# Substitutions in an antibody Fv against a Magnetococcus UPF0033 protein

The target is a UPF0033 domain-containing protein from Magnetococcus.

Target sequence: MTTQFALDHITPDHSVDASNLLCPMPILKAESAMMEVKRGGVLEVRATDRGITKDLPAWSDVNGHQFLGFKEEGNLFIGLVRKG

Starting Fv: VH: EVQLQESGPSLVKPSQTLSLTCSVTGDTDTIYLWSWIRKFPGNKLEYMGYIKYDGSTYYHPSLKSRISITRDTSKNQYYLQLNSVTTEDTATYYCASDGQGVWGAGTTVTVSS VL: DIVLTQSPATLSVTPGDSVSLSCRASQSVSSFLHWYQQKSHESPRLLIKYTIMLLSGIPSRFSGSGSGTDFTLSINSVETEDFGMYFCQQVLIPSRTFGGGTKLEIK

Here is the predicted structure of the unmutated complex.
């Protein structure tokens, strides 16, 4: 989390709660939520399934988005993605 | 809604460069990647590559030495160049928006003397 | 690279039958697998994203399941408009590889 400070200064344009959901549900919710985000905007994805740590970066890359990083809060993974 | 349309020659001689244009109309803000895919005789699909909004590209390794994908954002067009074609490049070529599941109608290109 | 193997190559059925089409990946693709339909003289049509997400306008008789390396497209009560080619595609890595396809044809 060497970028945690930089991530804390990013205000997401939209946030989706995928806590307590298993793969692939967090990615499906991120996909749907990203439709509401303008190009250059930031989507926050909140998830508890550890699979998100691999899936969200992969999803971002193959869909032309910029994965910014994760913040962690207890068992919660908070991923930030900038819409490409 | 988004519409894609391929244009270019239907016949190309071996060793020449195949050049195709994809024209995009409609709400282009929903497009993540601009892709080229081809379908060979016998129903085999090959993902050729894409160009992102920032201009960065991906090319399938088997094509990497011969392929170029570029775009002109002012015209809402993106382009495929495939150098040094052989008869094995005979296929139907599609442009597509991967994130939207939208494909052009396809253009059949035959490589023949 | 990731190879997708679809089976069977051809599936002959009568309208009203329920069918399952298989896609097997040479290595895990997580849930990053899409399904397409292509009818004669048409462009491919995206049916399902990420294993299970049915796109708007696609009939609910289509569904997807699986994860990792083994994936299934199910069609409950095949209709005459369903005949054609079906392809899977991995979208985990940039190569975005397609399977070889399954032809669904009338018996």

All structures and binding outcomes are computed predictions, not measurements. Numbering is sequential along each chain, with H: and L: marking the binder's heavy and light chains and target residues left unprefixed.

## 1. Mutant H:I31V/H:Y32G

The H:I31V/H:Y32G mutant is predicted to bind the target better than the starting design. In CDR-H1, H:V31 keeps the backbone hydrogen bond to R39, while H:G32 gives up the tyrosine's packing against N63, H65 and K83. Elsewhere, L:V91 meets V62 and L:R96 forms a salt bridge with D61, although H:L33 and L:Y50 lose some contacts. Removing the ring may let the Fv settle more favorably, but neither substitution is tested alone. Both are carried forward.

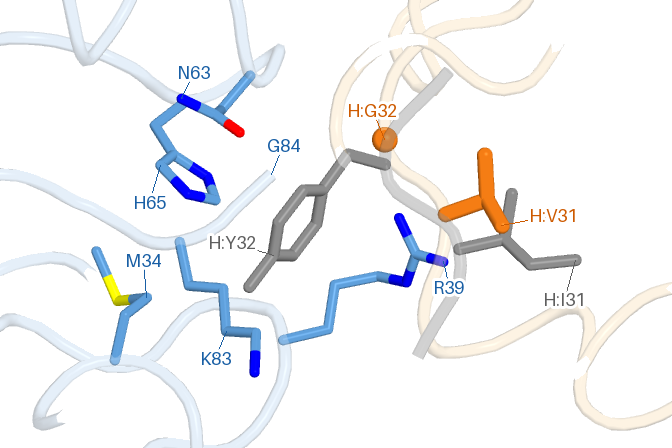
H:I31V/H:Y32G near R39, N63, H65 and K83, with old side chains in gray, new ones in orange and target residues in blue. Each close-up shows one of several predicted models, with close polar atoms joined by dashes; the text follows the consensus of the predictions, so the two can differ.

## 2. Mutant L:Y50R

With L:Y50R in place, predicted binding falls sharply. The CDR-L2 tyrosine lies against I27, L28 and W59 and hydrogen-bonds to N63. A flexible, charged arginine probably suits this largely nonpolar patch poorly, but the mutant cannot be placed reliably on the target, so its contacts are unknown.

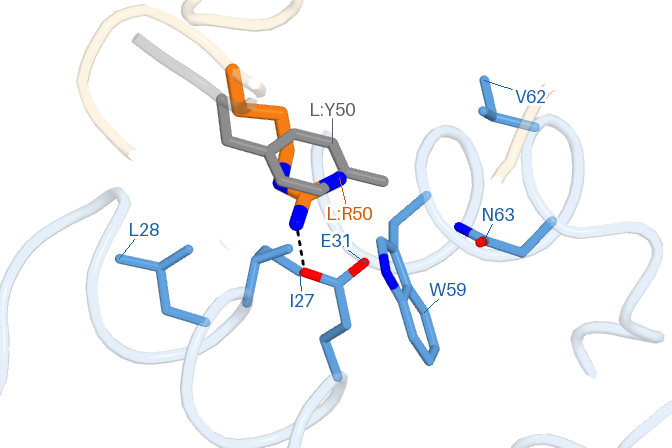
L:Y50R, shown with I27, L28, E31, W59 and N63.

## 3. Mutant L:R96W

Modelled binding by the L:R96W mutant surpasses that of the best design so far. This CDR-L3 position loses its salt bridge to D61, and the indole instead rests against D61 and V62. In the heavy chain, H:D29 gains a salt bridge to R39, H:L33 reaches V62 and H:Y50 hydrogen-bonds to D61. A broad ring appears more useful here than a charge, perhaps because the heavy chain can supply D61 with polar partners. The substitution is kept.

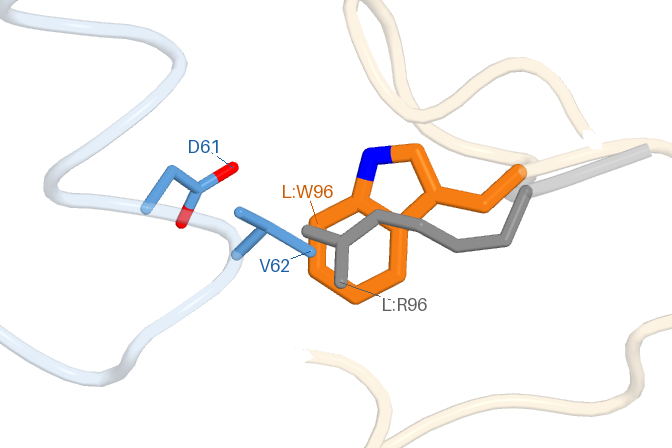
L:R96W beside D61 and V62.

## 4. Mutant L:S31G

For L:S31G, the prediction is a probable loss of affinity. The CDR-L1 serine touches P24, whereas glycine only grazes C23. Losing this small contact, or making the loop more flexible, could account for the decline. Serine stays.

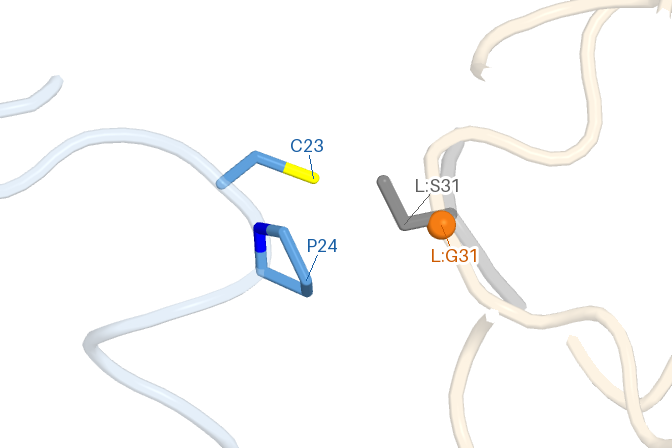
L:S31G beside C23 and P24.

## 5. Mutant L:I52W

On evaluation, L:I52W is predicted to bind far more weakly than the best design so far. In CDR-L2, tryptophan retains the isoleucine's contacts with P24 and L28 and adds M25. Heavy-chain contacts with N63 and G84 appear, but L:Y50 loses L28 and H:L33 loses V62. The larger side chain may reach more surface at the cost of disturbing the existing fit.

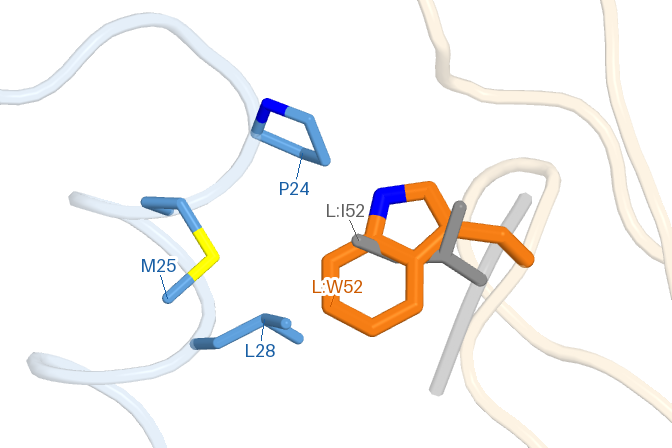
L:I52W with P24, M25 and L28.

## 6. Mutant L:F32V

The L:F32V mutant is expected to bind about as well as the best design so far. The CDR-L1 phenylalanine spans I27, D55, A58 and W59, while valine reaches only A58. The contacts do not explain why so much packing is dispensable. With no gain, phenylalanine is retained.

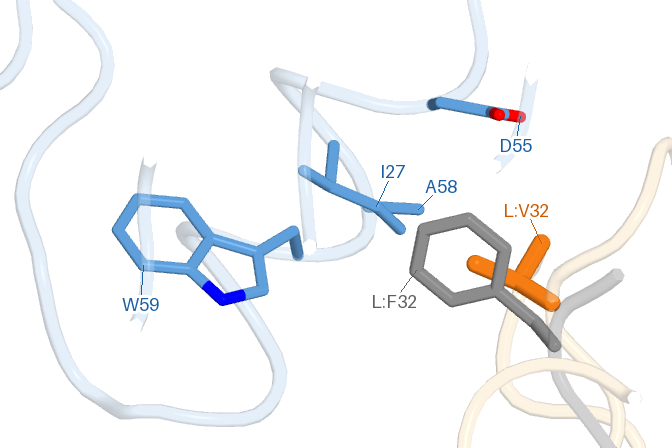
L:F32V with I27, D55, A58 and W59.

## 7. Mutant L:Y50W

With L:Y50W in place, computed binding drops steeply. Tryptophan still covers I27, L28 and W59 and also touches E31 and V62, but it lacks the hydrogen bonds that tyrosine now makes to E31 and N63. Together with the arginine result, this suggests that the site needs a ring of moderate size bearing a well-placed hydroxyl.

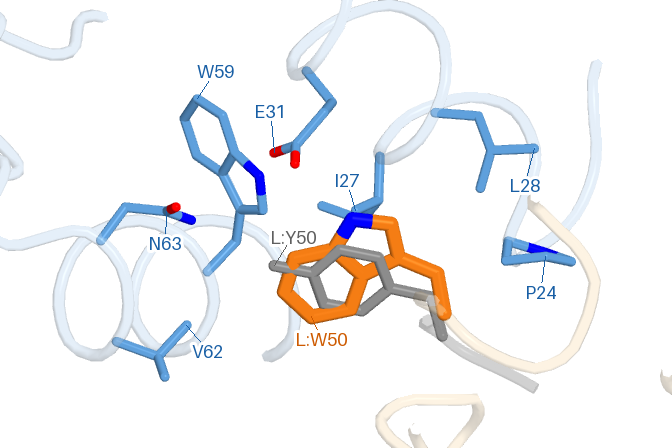
L:Y50W among I27, L28, E31, W59, V62 and N63.

## 8. Mutant H:Y53F

Predicted binding by the H:Y53F mutant resembles that of the best design so far. Either ring at this CDR-H2 position leans against R39, so the hydroxyl, which has no hydrogen-bond partner on the target, seems to contribute little. The substitution is not adopted.

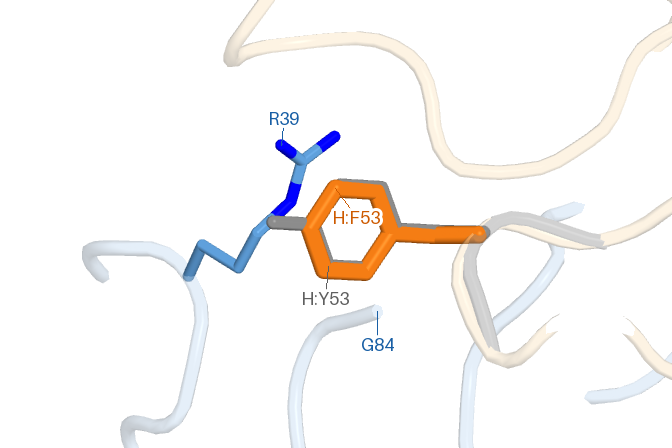
H:Y53F near R39 and G84.

## 9. Mutant H:L33R

The models point to a probable loss of affinity for H:L33R. In CDR-H1, leucine contacts V62 and G64. Arginine keeps V62 and engages D61 through a salt bridge and a hydrogen bond to its backbone, but H:Y50 and H:K52 both lose their hold on D61. The new charge apparently displaces existing partners instead of adding to them.

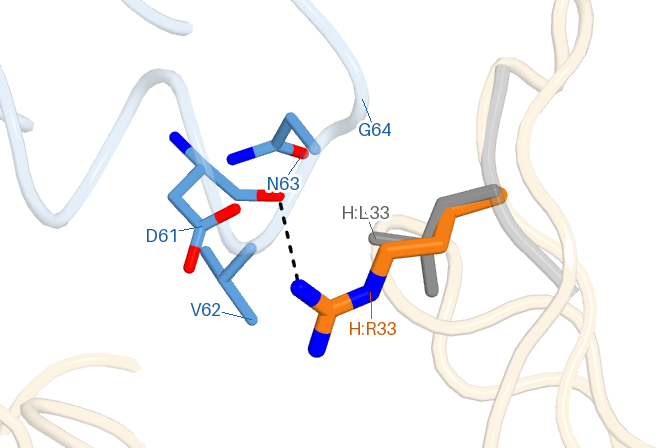
H:L33R with D61, V62, N63 and G64.

## 10. Mutant H:G99W

When modelled, H:G99W binds much more weakly than the best design so far. The CDR-H3 glycine only brushes V62 and N63. Tryptophan extends to N63, H65 and K83, while H:K52 loses its packing against D61. This is the patch that H:Y32 occupied in the starting design, which suggests that a bulky ring there hinders the seating of the Fv.

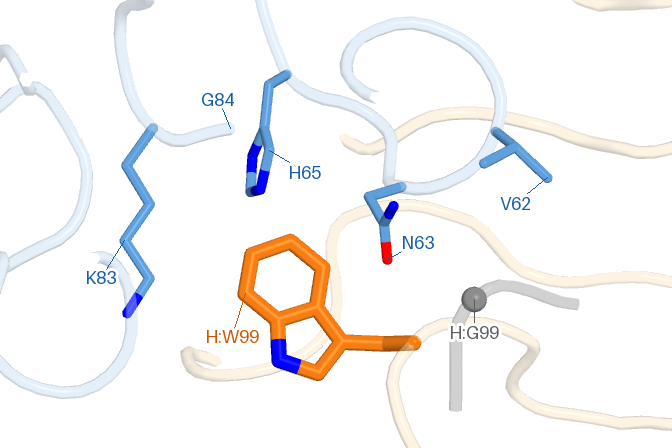
H:G99W near V62, N63, H65 and K83.

## 11. Mutant L:V91G

The L:V91G mutant is predicted to bind the target far worse. The CDR-L3 valine makes a hydrophobic contact with V62 that glycine all but abandons. Packing also disappears between H:K52 and D61 and between L:F32 and I27. The substitution probably leaves a gap beside V62 and may loosen the loop as well.

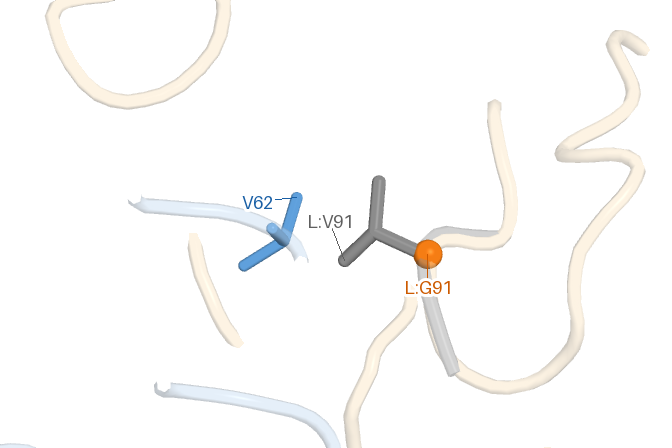
L:V91G beside V62.

## 12. Mutant H:Y53D/L:F32H

With H:Y53D/L:F32H in place, predicted binding falls. H:D53 replaces ring packing against R39 with a salt bridge. L:H32 hydrogen-bonds to D55 and stays against A58 and W59, but no longer reaches I27. Meanwhile, L:Y50 loses its hydrogen bond to N63 and H:K52 its packing against D61. The new polar pairs may not repay the cost of shedding water, though the loss cannot be assigned to either substitution.

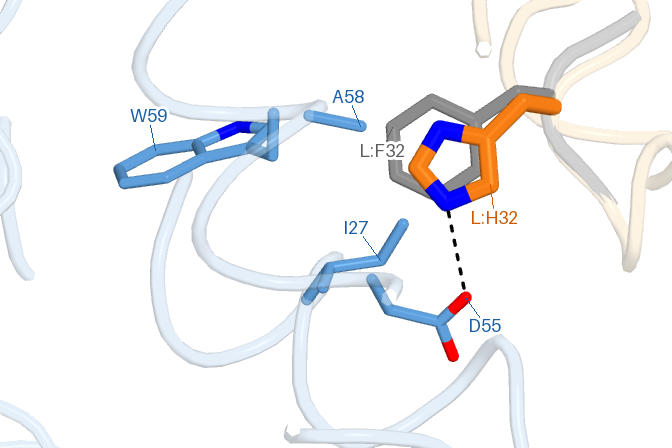
L:F32H with I27, D55, A58 and W59.

## 13. Mutant H:D29E/L:W96R

Computed binding by the H:D29E/L:W96R mutant trails that of the best design so far. In CDR-H1, glutamate preserves the aspartate's backbone hydrogen bond and salt bridge to R39. L:R96 regains its salt bridge to D61, but the H:Y50 hydrogen bond and H:K52 packing at D61 are lost, as is the H:L33 contact with V62. Because it reverses mutant 3, L:W96R is the likelier cause, although H:D29E is not tested alone.

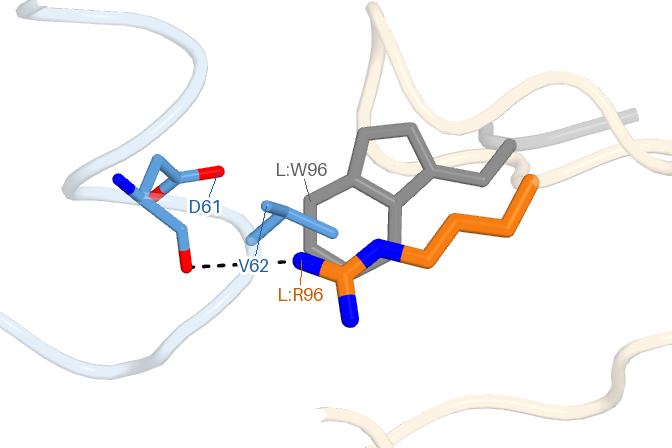
L:W96R beside D61 and V62.

## 14. Mutant H:G32A/H:Y53S

H:G32A/H:Y53S probably makes no real difference to predicted affinity. The methyl group of H:A32 meets G64 and G84, while H:S53 surrenders most of the tyrosine's contact with R39. Both changes may be harmless, or a gain may offset a loss. Neither is carried forward.

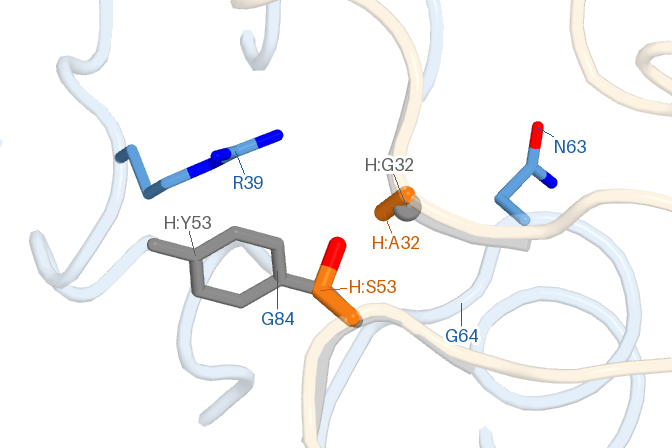
H:G32A/H:Y53S near R39, N63, G64 and G84.

## 15. Mutant L:Y50L/L:W96M

Evaluation of L:Y50L/L:W96M predicts far weaker binding than for the best design so far. The Fv adopts a different pose, in which L:L50 contacts R82 and L:M96 touches F5. The former contacts of these positions, around W59 and V62, are gone. The two aromatic residues may help fix the binding orientation, but their separate roles cannot be resolved here.

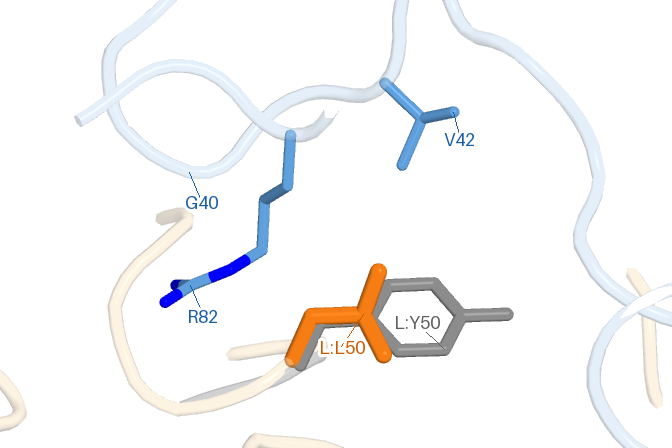
L:Y50L near G40, V42 and R82, with the previous binder superimposed on the new pose.

## 16. Mutant H:K52Y/L:M53K

The H:K52Y/L:M53K mutant is expected to bind the target much worse. H:K52Y removes the CDR-H2 charge that pairs with D61, and L:M53K introduces a charge where CDR-L2 meets the hydrophobic L28. Either could be damaging, but the modelling yields no dependable arrangement of the complex from which to judge.

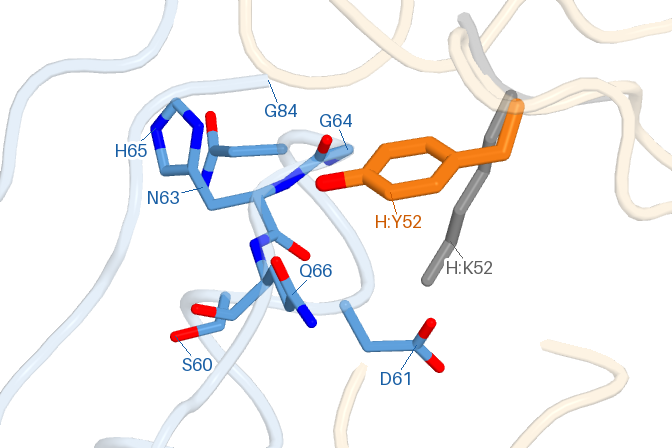
H:K52Y near D61, N63, G64 and H65, with the mutant superimposed on the earlier design's pose.

## Final design and interface preferences

The best design overall is mutant 3, which carries H:I31V/H:Y32G/L:R96W. It is predicted to bind far better than the starting Fv, and its interface is modelled with confidence.

Final Fv: VH: EVQLQESGPSLVKPSQTLSLTCSVTGDTDTVGLWSWIRKFPGNKLEYMGYIKYDGSTYYHPSLKSRISITRDTSKNQYYLQLNSVTTEDTATYYCASDGQGVWGAGTTVTVSS VL: DIVLTQSPATLSVTPGDSVSLSCRASQSVSSFLHWYQQKSHESPRLLIKYTIMLLSGIPSRFSGSGSGTDFTLSINSVETEDFGMYFCQQVLIPSWTFGGGTKLEIK

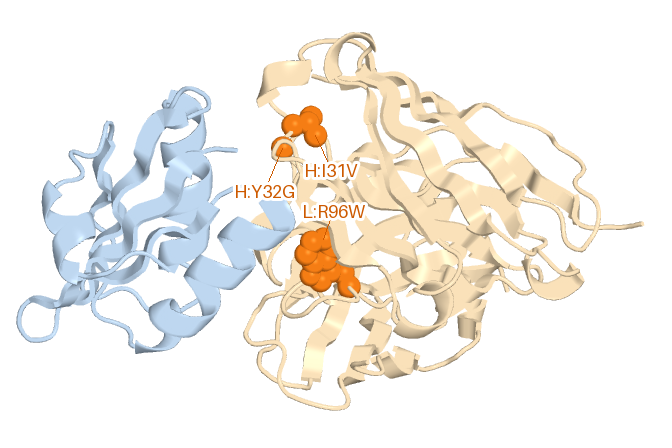
The final complex, with the target in pale blue, the binder in pale orange and side chains that differ from the start as orange spheres.

The predictions favor close hydrophobic packing against the target's helices. Tyrosine at L:50 covers I27, L28 and W59 while hydrogen-bonding to E31 and N63, and isoleucine at L:52 suits P24 and L28. Around V62, the preferred side chains are valine at L:91, tryptophan at L:96 and leucine at H:33. Polar contacts complete the interface: H:K52 and H:Y50 with D61, H:D29 with R39, L:K49 with E31 and L:S30 with D55.

The models also favor glycine at H:99 and, less certainly, a small residue at H:32, while tolerating valine at L:32 and phenylalanine at H:53. They disfavor tryptophan at L:50, L:52 or H:99, glycine at L:31 or L:91, and arginine that replaces L:Y50 or competes for D61. On this target, an added contact or salt bridge appears to be worth little if it disturbs those already in place.